# Shaping a minibinder against a lytic transglycosylase domain protein

The target is a lytic transglycosylase domain-containing protein from Enterobacterales.

Target sequence: MKRAVFFLLIMAFNARAGGFCFNAAGNKYHIDPLLLRAIAEVESGLNPSAINLNKHHGKIISIDYGVMQINSTHLPELQSMGITRDRLLQNPCLNIQVGAWILARQLAYGGVRWDSVGAYNAGFALHGQTARLKYSRTVYQHYKSLLLAERGIRL

Starting minibinder sequence: GPVIRRILQFIHMSSQFDDSFDEDAKFFDDFQKALKAESKKTLKKLYKIFQDFFNGGNKKSLKKSIEKFVKKLPDDSDLKKSLKKFIKRILN

Modelled complex:
């Protein structure tokens, strides 16, 4: 009974929360939905409950939340819009929309280029070039696989 | 605008990862200029084709739709030239 109730609650939660809304988020923020999905695969393996601690010299300096790994440094701005940490973890569609909003800002700042996608992870600091390149290459490989699988396009 | 930006985003991201080659830069510049020179009516039709593609289309359906759209453009159209190159580079 408890496991059946738990399973039904998980199924009901996903149906009511709207699931992984890559198309809706991509349309809203003018980003290819497969690019958003590629980032989600790299960031969390599509795990809406993912939590990762960012540490520097053993101290937690920030936390990444959910399917798009939204960094806790965004929380003050998000909270002013009614978006809490708990909502980011409980609502994967909201998490994906916030991730798309962040990526849209990176693309607007750095231009529509793979280096700007790398800034989703590593920011635009001058000394971050290697980290941006590594991240963007990983996302590119996921995007390439998704283009073939979903659209029949071989890069 | 956002229509132009989204089309260019796809073209750029689905090309080669390294975009330092002069031929790629000229292609993107020429395509951007061609899009900016078009009427809102023409761009709306092109946007619909790409929007359908982004929302569940595939290479074969996009190629067919772009080829049909291209046939309706004047023979000296810069957009026609750029879309033919796009088909060859990305959709073949």
């Amino acid at each position: 009974m408890k496991r059946a109730v738990f399973f039904l609650l998980i199924m009901a939660f996903n149906a009511r929360a709207g699931g992984f809304c890559f198309n809706a988020a991509g349309n809203k923020y003018h980003i290819d939905p497969l690019l958003l999905r590629a980032i989600a695969e790299v960031e969390s393996g599509l795990n809406p409950s993912a939590i990762n601690l960012n540490k520097h010299h053993g101290k937690i300096i920030s936390i990444d939340y959910g399917v798009m790994q939204i960094n806790s440094t965004h929380l003050p701005e998000l909270q002013s819009m009614g978006i809490t940490r708990d909502r980011l973890l409980q609502n994967p569609c909201l998490n994906i929309q916030v991730g798309a909003w962040i990526l849209a800002r990176q693309l607007a700042y750095g231009g529509v280029r793979w280096d700007s996608v790398g800034a989703y992870n590593a920011g635009f600091a001058l000394h971050g070039q290697t980290a941006r390149l590594k991240y963007s290459r990983t996302v590119y490989q996921h995007y390439k696989s998704l283009l073939l699988a979903e659209r029949g396009i071989r890069l | 605008g956002p229509v132009i930006r989204r089309i260019l985003q796809f073209i750029h991201m689905s090309s080669q990862f390294d975009d330092s080659f002069d031929e790629d830069a000229k292609f993107f510049d020429d395509f951007q200029k061609a899009l900016k020179a078009e009427s809102k009516k023409t761009l709306k039709k092109l946007y619909k084709i790409f929007q359908d593609f982004f929302n569940g289309g595939n290479k074969k359906s996009l190629k067919k739709s772009i080829e049909k759209f291209v046939k309706k453009l004047p023979d000296d159209s810069d957009l026609k030239k750029s879309l033919k190159k796009f088909i060859k580079r990305i959709l073949n």

All structures and binding effects described here are computed predictions, and none should be taken as a laboratory result.

## Helix 3 and the end of helix 1

Trial 1 makes the mutation Phe53Leu in the binder's helix 3, which is predicted to boost binding. Phe53 rests against target Arg151 and Ile153, while leucine keeps only Arg151. Elsewhere, binder Arg6 gains a hydrogen bond to the backbone of target Ile31, and binder Met13 reaches target Val117. The smaller side chain may let helix 1 settle more closely. This becomes the best design so far.

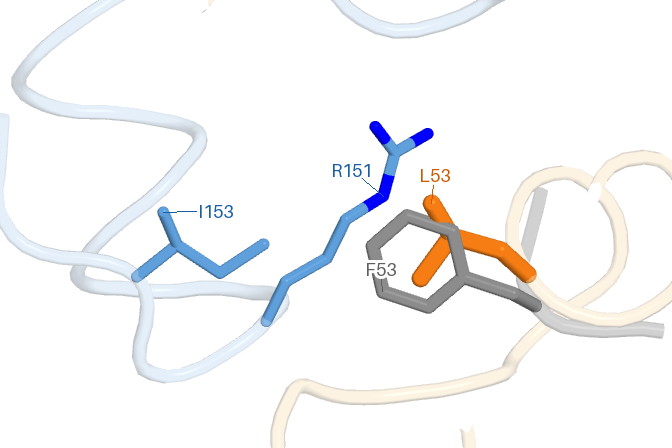
Phe53Leu beside target Arg151 and Ile153, with the old side chain gray, the new one orange and target residues blue. Only one of the repeated predictions is pictured each time, with dashes for its possible hydrogen bonds; the discussion ignores those that don't recur across predictions.

Trial 2 combines Phe17Ile and Phe54Val, and the variant is far less likely to bind, by the model. Phe17, in the loop after helix 1, lies against target Trp114, Leu133, Ser136, Arg137 and Tyr140, and Phe54 covers target Asp32 and Pro33. With both rings shortened to branched side chains, no reliable complex emerges. Either loss could be responsible, and both mutations are dropped.

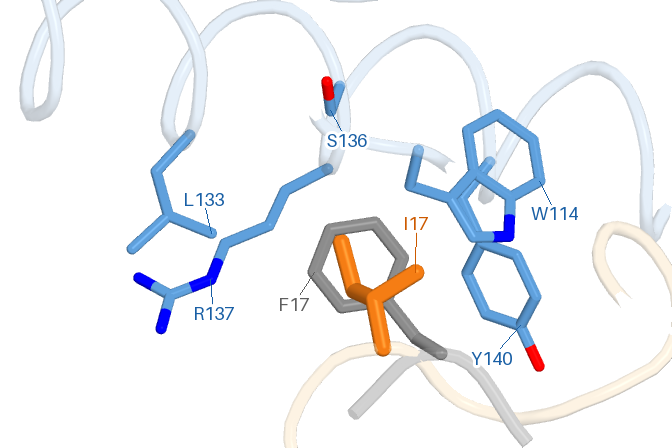
Phe17Ile with target Trp114, Leu133, Ser136, Arg137 and Tyr140.

Trial 3, Ser14Asn with Leu53Phe, is far inferior by the score and is discarded. The model cannot place this binder with confidence. Ser14 only grazes target Tyr143, Leu147 and Leu155, a largely nonpolar patch that may suit a polar amide poorly. Restoring Phe53 also undoes the earlier gain, so the blame cannot be assigned to asparagine alone.

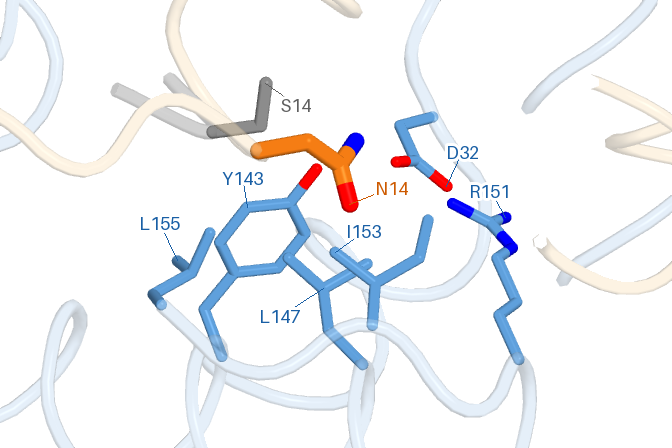
Ser14Asn, laid onto the earlier design's pose, near target Tyr143, Leu147 and Leu155.

## Along helix 1 and into its loop

In trial 4, Arg5Gly and Leu8Gly are predicted to diminish binding, and neither is kept. Arg5 gives up its packing against target Val112, while position 8 skims that residue before and after. Binder Arg6 also loses its hydrogen bonds to target Asn27 and the Ile31 backbone. Glycine tends to destabilize helices, which could explain why a neighbor suffers.

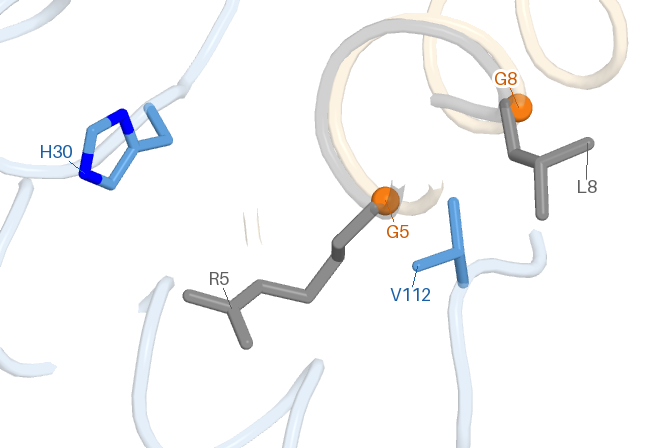
Arg5Gly and Leu8Gly with target His30 and Val112.

Trial 5 introduces His12Tyr and Ser14Val, giving a design predicted to bind more tightly. Histidine packs against only target Arg113, whereas tyrosine spreads across Val112, Arg113 and Trp114, as binder Met13 withdraws from Val112 and Arg113. Valine turns the glancing contact of Ser14 into packing against target Tyr143 and Leu155. Both plausibly bury more nonpolar surface, and they enter the best design so far together.

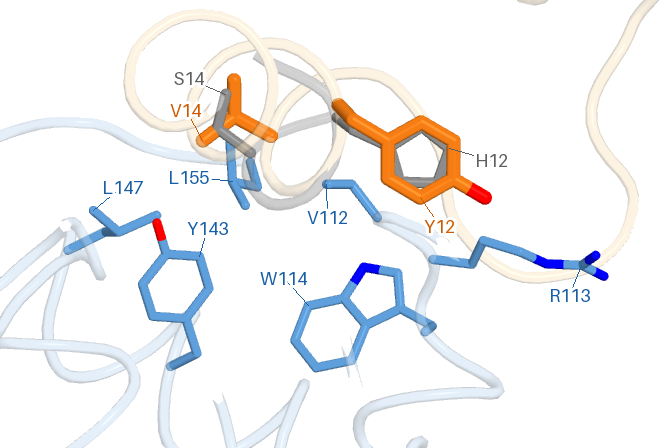
His12Tyr and Ser14Val with target Val112, Arg113, Trp114, Tyr143, Leu147 and Leu155.

Trial 6 pairs Arg6Lys with Phe17Tyr and is about level by the score. Lysine stays against target His30 but lacks arginine's hydrogen bond to Asn27. Tyrosine retains target Trp114 and lets go of Ser136, Arg137 and Tyr140. The contacts do not explain why these losses cost so little. The best design so far stays as it is.

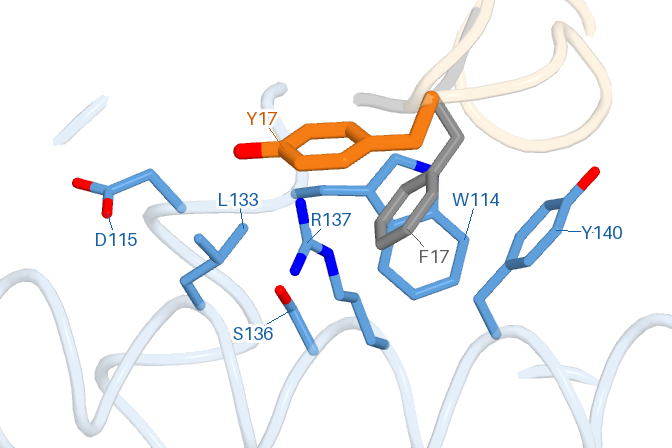
Phe17Tyr with target Trp114, Ser136, Arg137 and Tyr140.

Trial 7 tests Phe10Ile alone, which is predicted to diminish binding sharply. Phe10 only brushes target Asp32, Tyr143, Leu147, Arg151 and Ile153, yet with isoleucine the model finds no dependable binding position. The ring may fill space between these residues or support the binder's own fold. Light contact, then, does not make a residue expendable, and Phe10 stays.

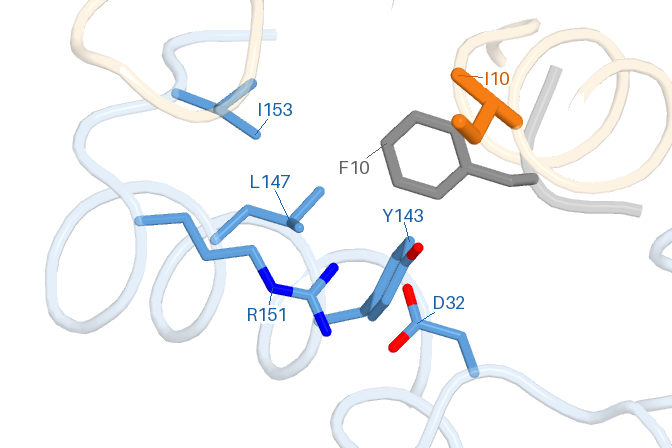
Phe10Ile among target Asp32, Tyr143, Leu147, Arg151 and Ile153.

Trial 8 brings Gln9Asn and Leu62Phe, and the result is superior by the score. The shorter amide keeps the hydrogen bond to the target's His30 backbone and the packing against Val112, giving up Ile31 and the bond to Asp32. Position 62, in helix 4, has no persistent target contact with either side chain.

The surroundings adjust too. Binder Arg6 now packs against target Asn27, binder Phe10 meets target Asp32, and the backbone of binder Met13 bonds to target Trp114. Met13 leaves target Tyr143, however, and binder Asn55 loses its bond to target Asn27. A subtle reseating may underlie the gain, and both mutations are carried forward.

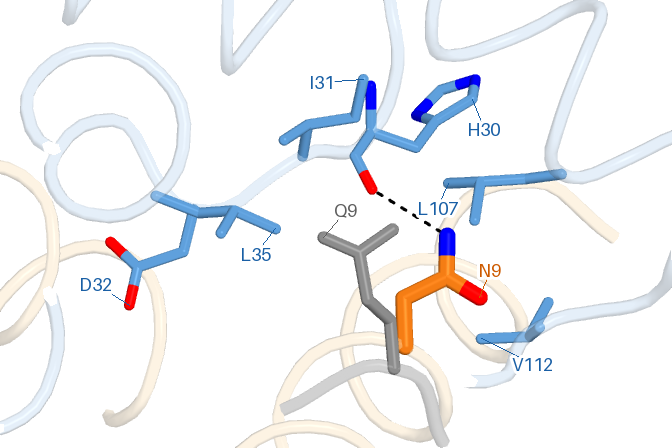
Gln9Asn with target His30, Ile31, Asp32 and Val112.

With Met13Phe and Phe17Pro, the binder in trial 9 is more likely to bind, by the model. Phenylalanine keeps methionine's packing against target Leu35, Val112, Arg113, Trp114 and Val117 and adds Leu107, though the backbone bond to Trp114 disappears. Proline retains only target Tyr140 from the broad footprint of Phe17, and binder Val14 loses target Leu155.

Meanwhile, binder Asp19 moves against target Arg113 and Trp114 and bonds to the Trp114 backbone. The ring may fill the hydrophobic pocket better, while proline may shape the loop to present Asp19, but their effects are not separated. This is now the best design so far.

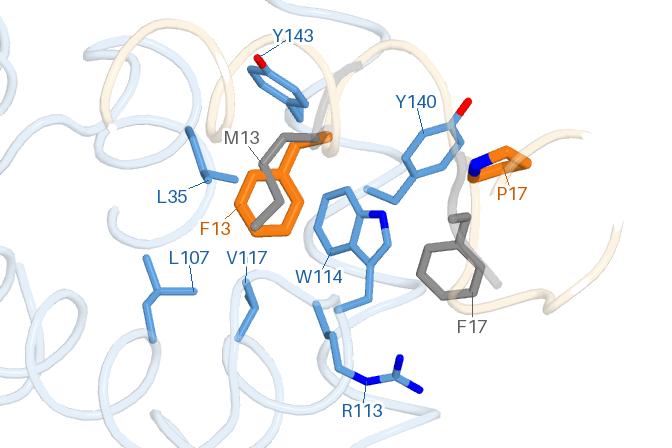
Met13Phe and Phe17Pro with target Leu35, Leu107, Arg113, Trp114, Val117 and Tyr140.

Trial 10, Phe13Pro plus Val14Pro, is predicted to bind far more weakly and is set aside. Position 13 vacates its pocket and merely grazes target Trp114. Pro14 trades target Tyr143 for Leu155 and a backbone bond to Tyr140. The binder shifts, and its Arg6 switches hydrogen bonding from target Asn27 to His30. Adjacent prolines probably distort helix 1, compounding the loss of the ring.

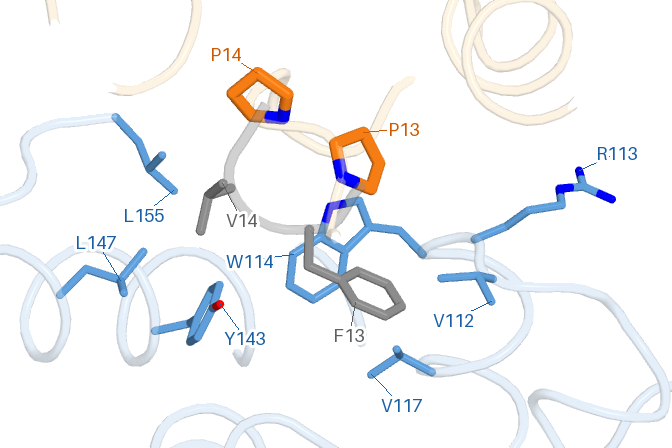
Phe13Pro and Val14Pro with target Val112, Arg113, Trp114, Val117, Tyr143 and Leu155.

## The flanks of the interface

Trial 11 makes Phe21Trp and Leu91Glu, which leave the design far inferior by the score. Loop position 21 has no lasting target contact either way. Leu91 rests on target Ile153, but glutamate does not, and binder Ile90 also comes off target Leu155. A charge likely suits this hydrophobic tail of the target poorly, though tryptophan could also disturb the binder. Neither is retained.

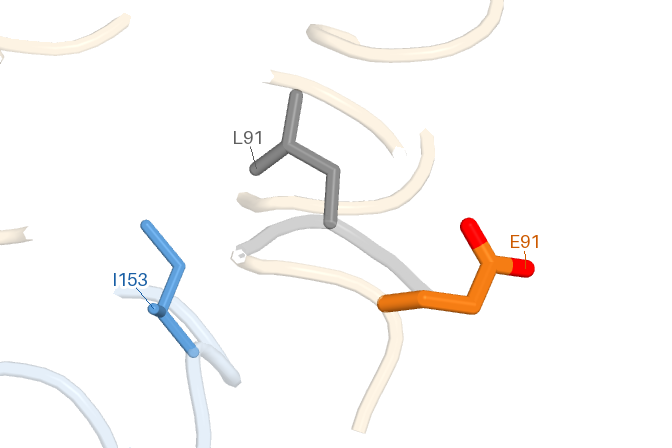
Leu91Glu beside target Ile153.

Trial 12 couples Asn9Val with Gly57Asn and is less likely to bind, by the model. Valine still meets target Val112, but its side chain cannot hydrogen-bond to the His30 backbone. Asn57 loses glycine's faint contact with target Glu150 and Arg151, and binder Asn58 and Lys59 lose their packing and backbone bond, respectively, to Arg151. Glycine may permit a turn that positions these neighbors. Asn9 and Gly57 remain.

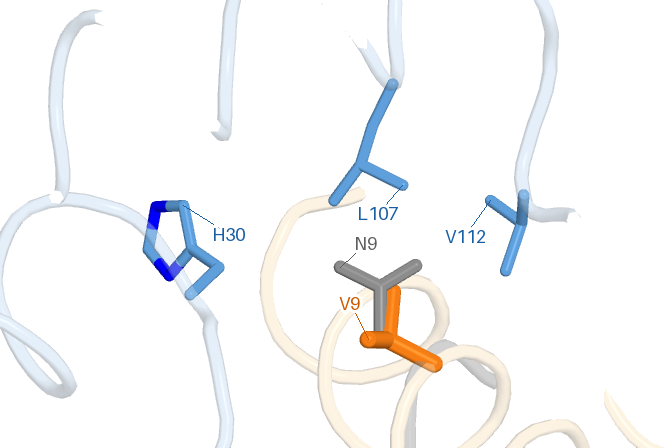
Asn9Val with target His30, Leu107 and Val112.

In trial 13, Arg5Tyr and Lys59Ser are predicted to diminish binding greatly and are rejected. Tyrosine abandons arginine's contact with target His30. Serine keeps lysine's backbone bond to target Arg151 and its packing against Ile153, and adds hydrogen bonds to the Arg151 and Gly152 backbones. Farther away, binder Gln16 and Asp19 lose their bonds to target Trp114, although binder Phe13 gains one. The new bonds apparently cannot offset a loosened loop.

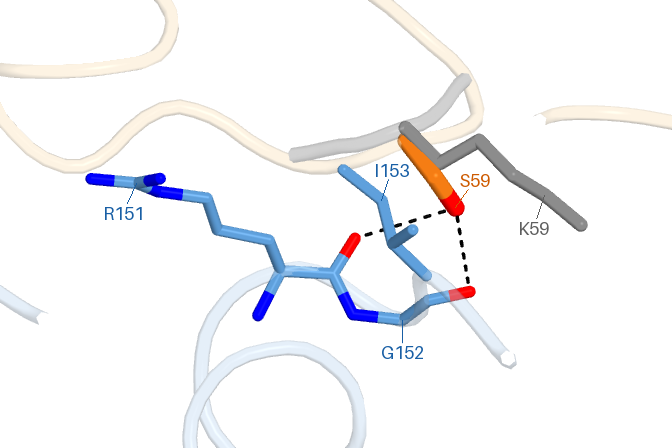
Lys59Ser with target Arg151, Gly152 and Ile153.

Trial 14 applies Pro17Phe and Asn58Ser, producing a binder predicted to bind much more weakly. The restored ring adds target Arg137 to the Tyr140 contact, but binder Asp19 loses its packing against target Arg113 and its bond to Trp114. Ser58 only skims target Arg151, where asparagine packs. This fits the idea that proline organizes the loop, without isolating it. Both mutations are dropped.

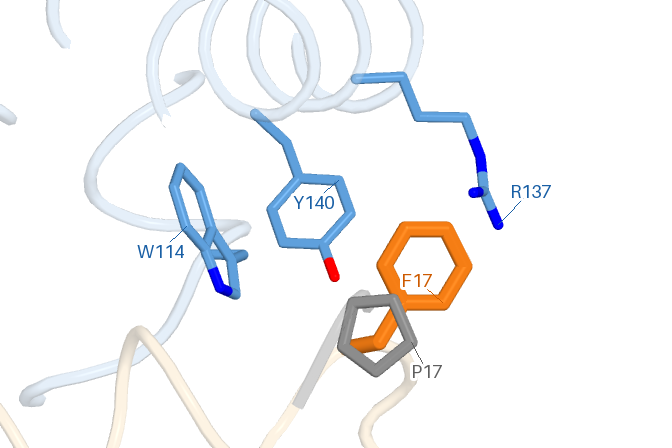
Pro17Phe with target Trp114, Arg137 and Tyr140.

Trial 15, Ile90Lys with Leu91Phe, is far less likely to bind, by the model, and is not adopted. Phe91 preserves leucine's contact with target Ile153, but Lys90 only brushes Arg154 and Leu155, whereas isoleucine sits against Leu155. Across the interface, binder Phe13 loses target Leu107 and binder Pro17 loses target Tyr140. Weaker hydrophobic packing at the binder's tail may unsettle the whole fit.

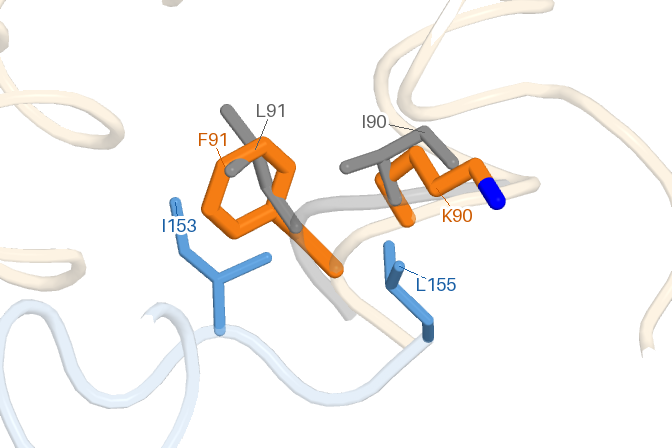
Ile90Lys and Leu91Phe with target Ile153 and Leu155.

Trial 16 combines Arg6Ile and Leu53Val and is inferior by the score, so neither is kept. Isoleucine stays against target His30 but loses Asn27, while valine still meets target Arg151. Binder Pro17 and Asp19 also slip from target Tyr140 and Arg113, respectively. Since the Lys6 variant lacked the Asn27 bond at no net cost, the cause may instead be these loop losses or the poorer helix propensity of beta-branched residues.

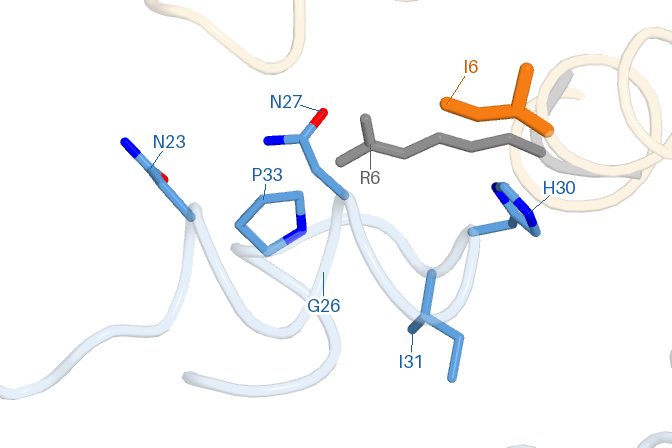
Arg6Ile with target Asn27, His30, Ile31 and Pro33.

## The whole interface

The best design overall comes from trial 9 and carries Gln9Asn, His12Tyr, Met13Phe, Ser14Val, Phe17Pro, Phe53Leu and Leu62Phe. It is far superior to the starting design by the score, and its interface is predicted with confidence.

Final sequence: GPVIRRILNFIYFVSQPDDSFDEDAKFFDDFQKALKAESKKTLKKLYKIFQDLFNGGNKKSFKKSIEKFVKKLPDDSDLKKSLKKFIKRILN

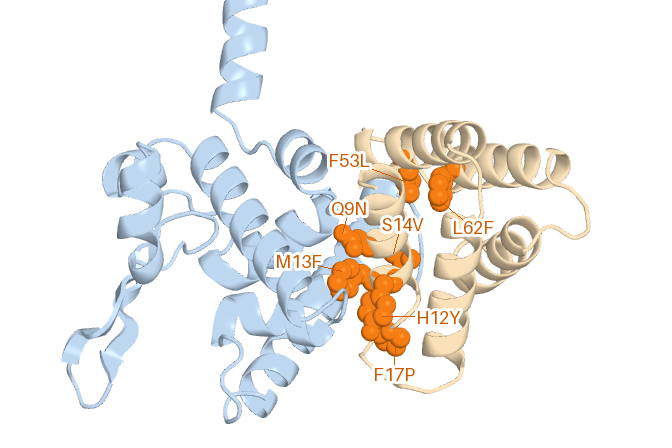
The final complex, with the target pale blue, the binder pale orange and side chains that differ from the start as orange spheres.

The predictions favor a binder whose helix 1 offers aromatic rings: Phe10 near target Asp32, Tyr12 over target Val112 and Arg113, and Phe13 in the target pocket lined by Leu35, Leu107, Trp114 and Val117. Alongside them, the model prefers a small nonpolar residue at 14 against target Tyr143, a short amide at 9 for the target's His30 backbone, and long basic side chains at 5 and 6 near target His30.

In the following loop, the favored arrangement has Pro17 against target Tyr140, with Asp18 and Asp19 forming salt bridges to target Arg137 and Arg113, respectively. On the other flank, it places Leu53, Asn58 and the Lys59 backbone against target Arg151, Phe54 over target Asp32 and Pro33, and the hydrophobic Ile90 and Leu91 against target Leu155 and Ile153.

The predictions argue against glycine or proline substitutions within helix 1, replacing Phe10 with isoleucine, charges at 90 or 91, and changes that pull Asp19 off the target. Most of these preferences come from paired mutations, so the evidence for individual residues is firmest for Phe10 and Leu53.